# Fitting a minibinder to a mixed polar and nonpolar site

A surface that interleaves greasy side chains with polar groups poses a chemical problem: a binder must cover the former without stripping water from the latter and leaving them unpaired. This site, on a ricin B lectin domain-containing protein from Zophobas morio, combines an isoleucine-rich loop, a hydrophobic helical stretch and a strand bearing acidic residues.

Target sequence: MGFKSETVCKGLFLQLVMFILCANTDNMVTGSDTCKLKRVWFFQNVINILTIQPLDSGRIVVQPTDYESNSTQYFRIECGSKPGLFYLVHNVTGKVLDIERVSPHHVILASIDESLWQQWSVESTSLRVTNAATMLVLAIEDSNFVPGAGVVVETQSAEITPNQMWIVEDYEDE

Starting minibinder, 80 residues: QKLSEEFFEEFKERKKEYLAFLGDKEINELFENTVNDLSEENIEKLSDALEEKAKESRPARRIAISVLFFVALLRPAKAQ

Modelled complex:
């Protein structure tokens, strides 16, 4: 926002892209009051329009975003055990986002047990969704960016890695 | 970065599909120009056009973000 020189200009386009990304998710998940809002949210991959989709089995995959009012991709965000931690509650089932305790730590829906394994944080700068029990981040398995691909938690990469980055977008009727 | 040759072509074709839903020939042309020439001028033109389009709807905004993020990944010296 305060750009002044050729060196700053080299970073200008990256900052504009990150500004657009942050404006889309900026005010939502990092505030302590987010869990008090009566809203539903998508968790969309940053570079592909593929969104967290629970299956009837309780497994989580990605699928193209379903913007319909009756979509099964909506989650509520509810307060966790500490500020900045949240339960991610599947709107239609009331189950929460959880992980399998063994590698490769597939992401699943489960009945709430209030453990840290079911609590998550979101960093608005890195766009990662971090599991509180493991500190591993939500990711599209093997960077397999196709409908039906699995979702896991894995070690956060130090680089920008699109399979670990998510846009958390509220539902609006458009 | 993380964008290998195999992901580049896949992501580029997917961005063309997303942009086709917008139905905006100018943006389609700007995208092709920009992926073939990552100059500051082309990126600014594409970014400005996508920012205006993004104001029209949530799907348009999401597509704009996806496309701009992809373009940002193509700039190896500036992606860091």
């Amino acid at each position: 926002m305060g750009f002044k020189s050729e060196t700053v200009c080299k970073g200008l386009f990256l900052q504009l892209v990150m500004f657009i990304l942050c404006a889309n998710t900026d005010n939502m998940v990092t505030g302590s009051d987010t869990c008090k809002l009566k809203r539903v949210w998508f968790f969309q991959n940053v570079i592909n329009i593929l969104t967290i989709q629970p299956l009837d089995s309780g497994r989580i995959v990605v699928q193209p975003t379903d913007y319909e009012s009756n979509s099964t991709q909506y989650f509520r965000i509810e307060c966790g055990s500490k500020p900045g931690l949240f339960y991610l509650v599947h709107n239609v089932t009331g189950k929460v986002l959880d992980i399998e305790r063994v590698s490769p730590h597939h992401v699943i829906l489960a009945s709430i047990d209030e453990s840290l394994w079911q609590q998550w944080s979101v960093e608005s700068t890195s766009l990662r969704v971090t599991n509180a029990a493991t500190m591993l981040v939500l990711a599209i398995e093997d960077s397999n960016f196709v409908p039906g691909a699995g979702v896991v938690v894995e070690t956060q990469s130090a680089e920008i890695t699109p399979n670990q980055m998510w846009i958390v977008e509220d539902y609006e009727d458009e | 970065q993380k964008l290998s040759e195999e992901f580049f072509e896949e992501f580029k074709e997917r961005k063309k599909e997303y942009l086709a839903f917008l139905g905006d020939k100018e943006i389609n042309e700007l995208f092709e120009n920009t992926v073939n020439d990552l100059s500051e001028e082309n990126i600014e033109k594409l970014s400005d056009a996508l920012e205006e389009k993004a104001k029209e709807s949530r799907p348009a905004r999401r597509i704009a973000i996806s496309v701009l993020f992809f373009v940002a990944l193509l700039r190896p010296a500036k992606a860091q």

All structures and shifts in binding here come from computation, not experiment.

Binder helices 1 and 4 meet the target loop from Val46 to Ile49, while helix 3 lies against target Phe13 and Ile20. Each candidate is compared with its parent, the best design so far.

## 1. R61Y and S66L

Together, R61Y and S66L send computed binding sharply down. In the parent's helix 4, Arg61 grazes target Asn24 and Glu169, and Ser66 hydrogen-bonds to the backbone of target Ile47. The candidate cannot be placed reliably. Leucine has no hydroxyl for that bond, but either mutation could be responsible.

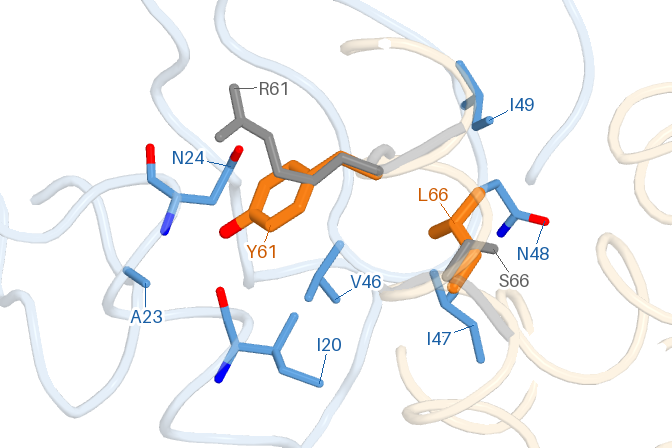
R61Y and S66L overlaid on the parent's pose near target Asn24 and Ile47, with old side chains gray, new ones orange and target residues blue. In every panel, a dashed line is a polar contact in that particular model; the text follows the consensus of the predictions, so the two can differ.

## 2. F7Y and I43L

Computed binding goes down with F7Y and I43L. Binder position 7, in helix 1, still skims target Ser143 and now Asp142, while position 43, in helix 3, stays against target Phe13. The binder shifts and its Tyr18 loses packing against target Asn48, so the cost may be indirect.

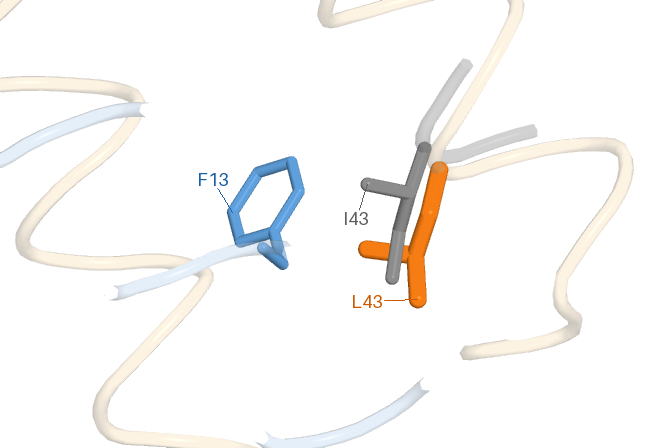
I43L beside target Phe13.

## 3. R62D

R62D raises computed binding. On helix 4, aspartate keeps the arginine's packing against target Gln44 and Ile49 but hydrogen-bonds to target Tyr67 instead of Gln44. As the pose shifts, binder Phe7, Phe11 and Arg58 gain contact with target Phe145, Asn48 and Tyr67, respectively. The shorter side chain may let both helices settle more favorably. R62D is carried forward.

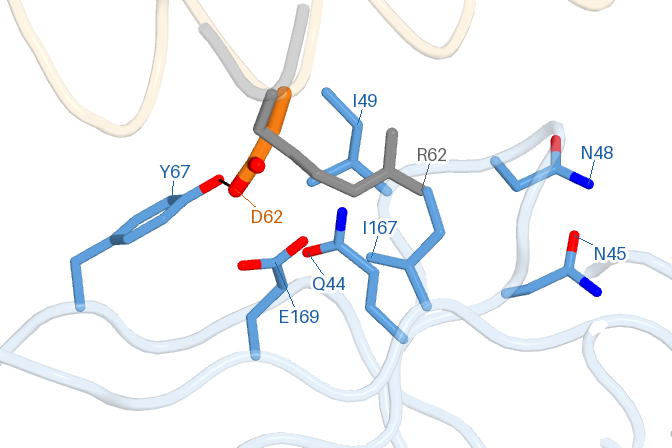
R62D among target Gln44, Ile49, Tyr67 and Glu169.

## 4. E44Y

With E44Y, computed binding falls. Binder Glu44, in helix 3, forms a salt bridge with target Lys10, whereas tyrosine finds no lasting partner. Losing the charge pair is the likely cost.

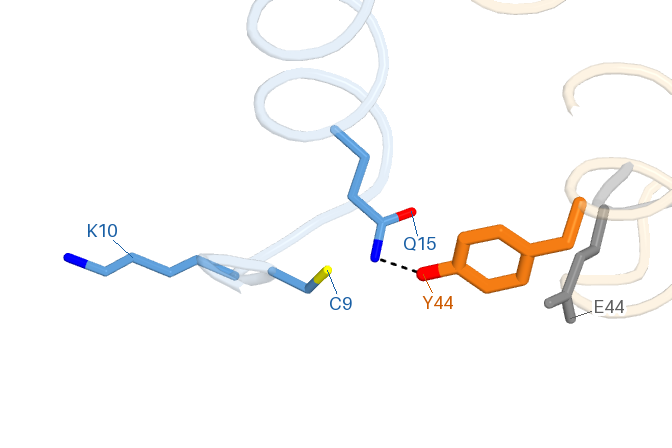
E44Y near target Cys9, Lys10 and Gln15.

## 5. F70M

F70M lowers computed binding. The parent's Phe70, in helix 4, rests on target Ile47, and methionine does not maintain that contact. A rigid, flat ring probably covers the isoleucine better than a flexible chain does.

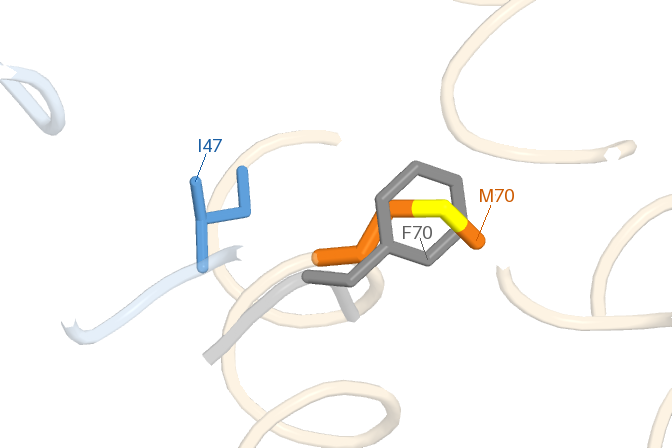
F70M beside target Ile47.

## 6. F69D

Computed binding drops steeply with F69D. From helix 4, the parent's Phe69 nestles among target Val46, Ile47, Ile160, Pro162 and Met165. No dependable arrangement emerges for the aspartate candidate, presumably because it removes the ring and would bury a charge among nonpolar groups.

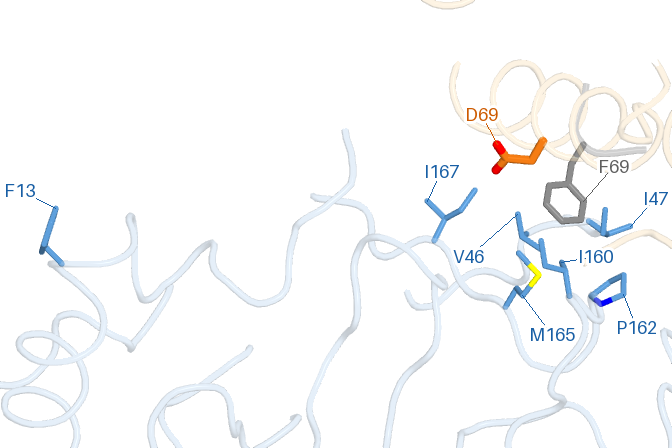
F69D amid target Val46, Ile47, Ile160, Pro162 and Met165.

## 7. S66A

S66A takes computed binding down. Alanine touches target Ile47 and Ile49 but gives up the serine's hydrogen bond to the Ile47 backbone. Binder Ile65 gains contact with target Leu21, while helix 1 loses packing against target Phe145 and Asn48. The hydroxyl appears to be worth more than the added nonpolar contact.

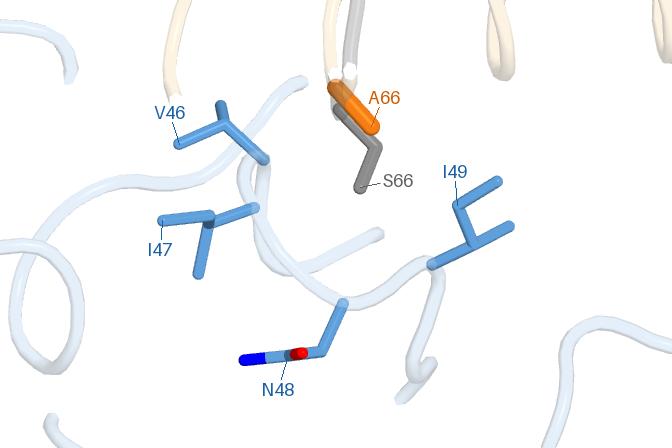
S66A against the target loop from Val46 to Ile49.

## 8. R14W and I63F

Pairing R14W with I63F brings a large fall in computed binding. In the parent, Arg14 of helix 1 hydrogen-bonds to the backbone of target Phe145, and Ile63 of helix 4 leans on target Ile49. Either bulky ring might disrupt the fit, but the candidate's placement is too uncertain to tell.

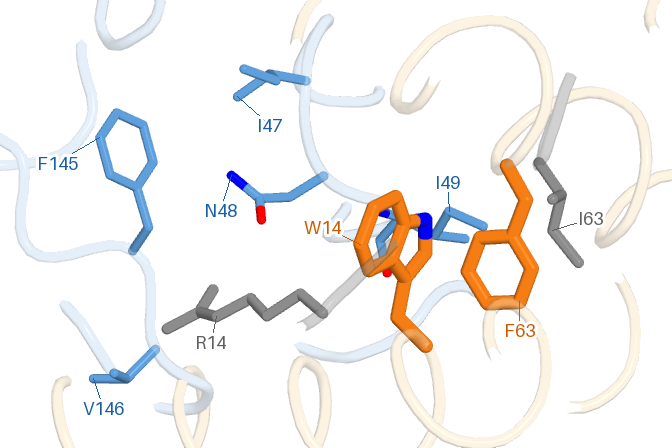
R14W and I63F overlaid on the parent's pose near target Ile49 and Phe145.

## 9. S47M and D62Q

Computed binding goes far down with S47M and D62Q. On helix 3, methionine reaches target Leu16 and Phe19, where serine had no stable contact. Binder Gln62 still touches target Ile49 and Tyr67 but lacks the aspartate's Tyr67 hydrogen bond and Gln44 contact. The binder also moves, parting its Phe69 from target Ile47 and its Phe7 from target Phe145. Whichever mutation drives the shift, the losses seem to outweigh the new packing.

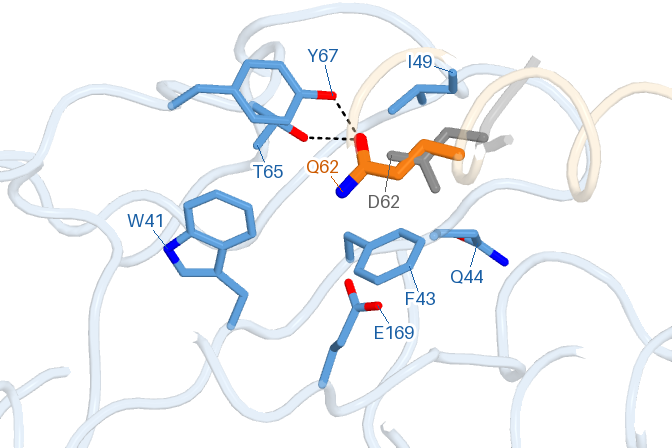
D62Q among target Gln44, Ile49 and Tyr67.

## 10. R58H and L73R

R58H and L73R, both in helix 4, cut computed binding severely. Binder position 58 keeps target Tyr67 and trades Phe42 for Tyr171. Binder Arg73 retains the leucine's contact with target Ile160, bonds to its backbone and reaches Pro162. The pose changes, however, and binder Phe11 and Asp62 lose target Asn48 and Ile49, respectively. A looser hold on that loop may explain the result.

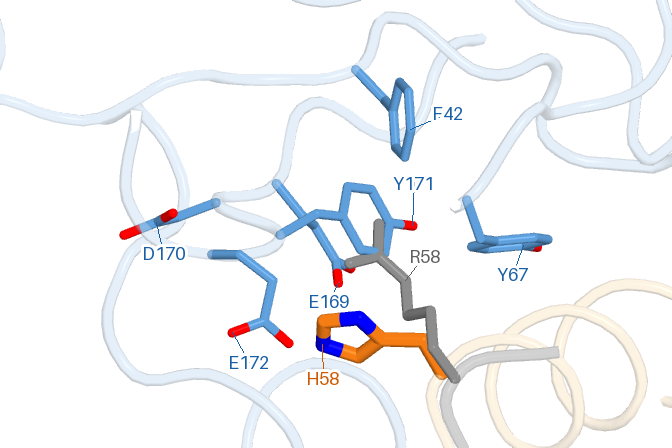
R58H near target Phe42, Tyr67 and Tyr171.

## 11. F21D and F70Y

Computed binding goes up with F21D and F70Y. Binder position 21, in helix 1, has no persistent target contact before or after, and binder Tyr70 covers target Ile47 as phenylalanine did. The contacts do not explain the gain, and neither mutation can be credited alone. Both pass into the new parent.

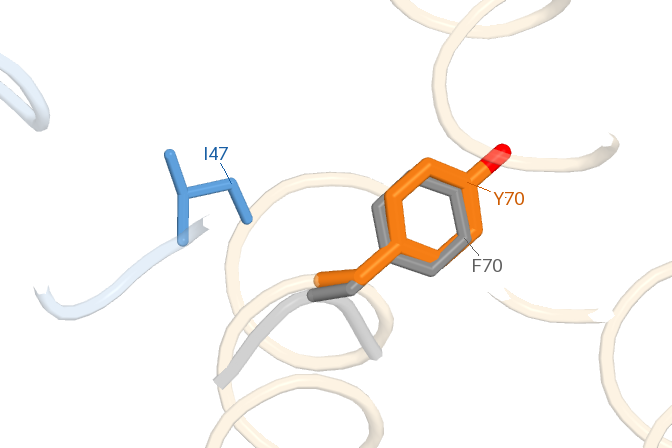
F70Y beside target Ile47.

## 12. F11Q

F11Q lifts computed binding. On helix 1, phenylalanine touched target Ile47, Asn48 and Phe145; glutamine keeps Ile47, leaves Phe145 and hydrogen-bonds to Asn48. Binder Arg14 also gains a bond to Asn48, although binder Tyr18 loses its own and binder Lys15 stops packing against Ile47. An amide plausibly suits the target's asparagine better than a ring does. The mutation is kept.

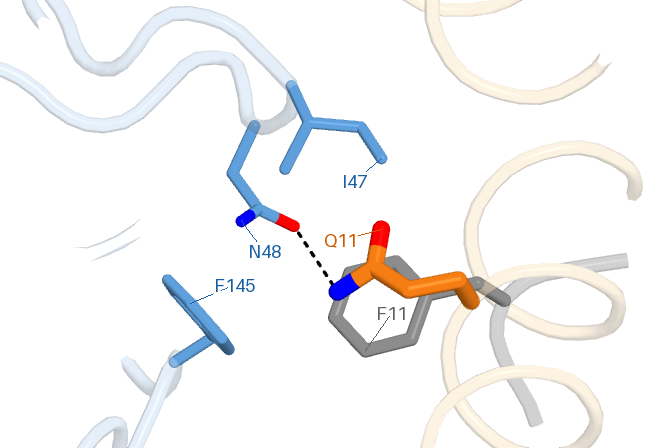
F11Q near target Ile47, Asn48 and Phe145.

## 13. I63F

On its own, I63F drives computed binding sharply down. The ring still meets target Ile49, but binder Tyr18 and Ser66 lose their bonds to the target loop's backbone, and binder Asp62 exchanges target Ile49 for Gln44. The extra bulk seems to pry its neighbors away. This could also account for candidate 8, leaving the effect of R14W unresolved.

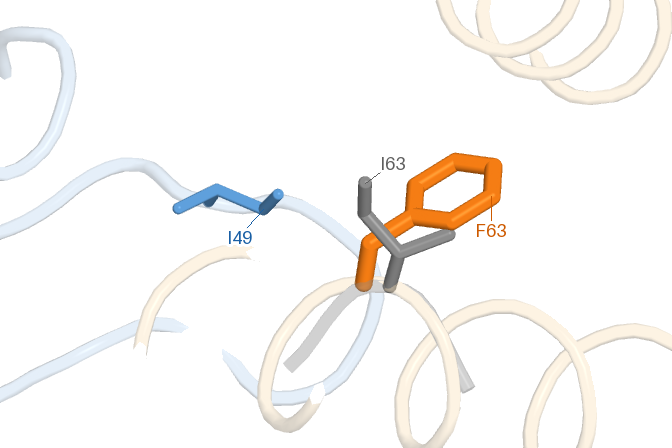
I63F beside target Ile49.

## 14. Y18V and S66Y

A steep decline in computed binding follows Y18V and S66Y. On helix 1, valine still touches target Ile49 but loses the tyrosine's bond to its backbone. Binder Tyr66 spreads along the target loop, replacing the Ile47 backbone bond with bonds to Gln44 and the backbones of Asn45 and Asn48. Binder Asp62 again leaves target Ile49 for Gln44. The new contacts apparently cannot replace the original ones, though the two mutations' shares are unknown.

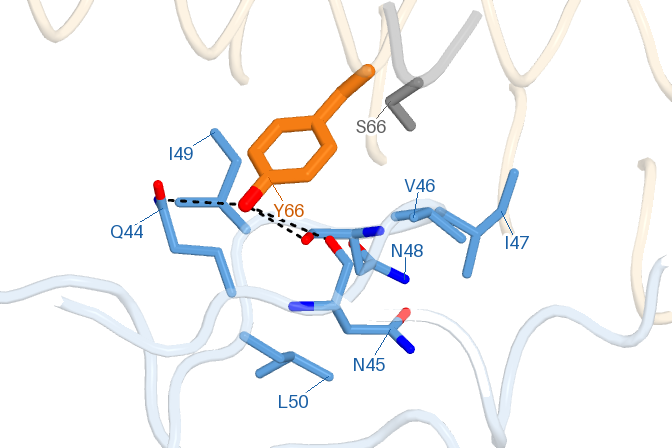
S66Y along target residues Gln44 to Leu50.

## 15. A72Y

A72Y leaves computed binding about level. On helix 4, tyrosine keeps the alanine's contact with target Phe13 and adds Ile160, while binder Glu44 gains a salt bridge to target Lys4. There seems to be room for a ring but little reward, and the parent stays.

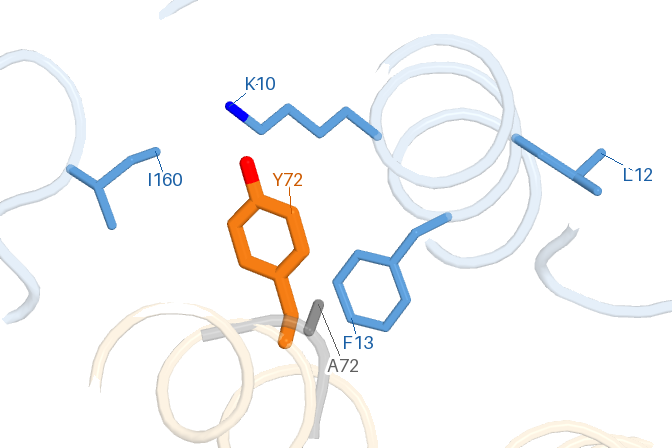
A72Y near target Phe13 and Ile160.

## 16. K15Y and D62H

With K15Y and D62H, computed binding plunges. Binder position 15, in helix 1, keeps its bond to the target Ile47 backbone. Histidine removes a negative charge near target Glu169 and hydrogen-bonds to Gln44, Tyr67 and Glu169, but loses Ile49. Despite some gains elsewhere, binder Gln11 leaves target Ile47, binder Tyr18 loses its backbone bond, and binder Ser66 switches from target Ile47 to Val46. Disturbed pairing with the loop is again a plausible cause.

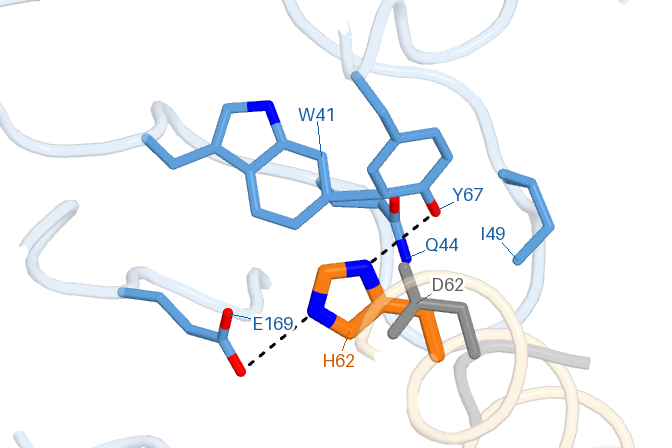
D62H among target Gln44, Ile49, Tyr67 and Glu169.

## 17. Q1H

Computed binding is essentially unchanged by Q1H. The binder's first residue, previously without a regular partner, bonds through its backbone to target Glu159, and binder Asp62 regains contact with target Gln44. A bond at an exposed chain end probably counts for little. The parent is retained.

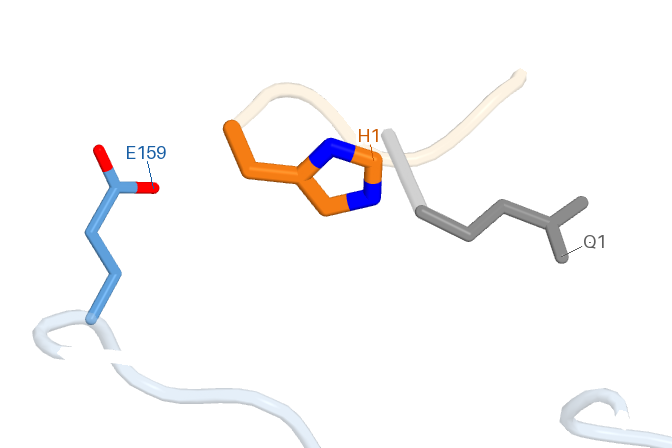
Q1H near target Glu159, with the parent overlaid on the candidate's pose.

## The best design and what the target wants

Candidate 12, carrying F11Q, F21D, R62D and F70Y, ranks best, with a confidently modelled interface and computed binding far above the start.

Final sequence: QKLSEEFFEEQKERKKEYLADLGDKEINELFENTVNDLSEENIEKLSDALEEKAKESRPARDIAISVLFYVALLRPAKAQ

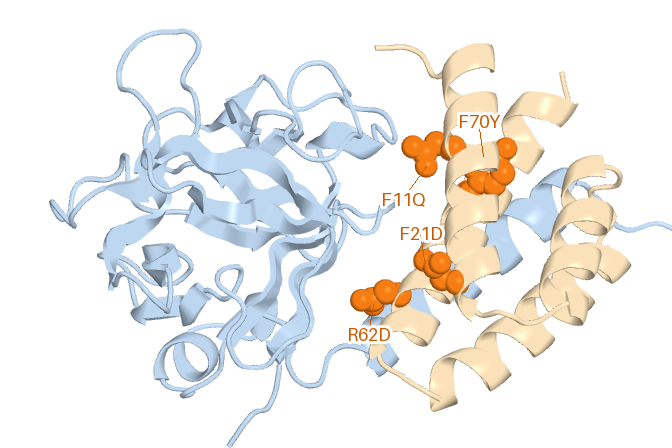
The final complex, with the target pale blue, the binder pale orange and side chains that differ from the start as orange spheres.

The predictions favor a binder that covers the target's Val46 to Ile49 loop while satisfying its polar groups. Nonpolar cover comes from binder Phe69, an aromatic ring at 70 and the compact Ile63. Binder Ser66, Tyr18 and Lys15 bond to the loop's backbone, and binder Gln11 and Arg14 pair with target Asn48.

Beside the loop, aspartate is the best residue tried at binder position 62, where it bonds to target Tyr67 despite the nearby charge of Glu169. Binder Arg58 and Arg61 form salt bridges with that glutamate. On helix 3, glutamate is favored over tyrosine at 44.

The predictions argue against an acid at binder position 69, methionine at 70, a bulky ring at 63 and removal of the small hydroxyl at 66. Added contacts generally bring no computed gain when they come at the expense of the existing bonds to the loop's backbone.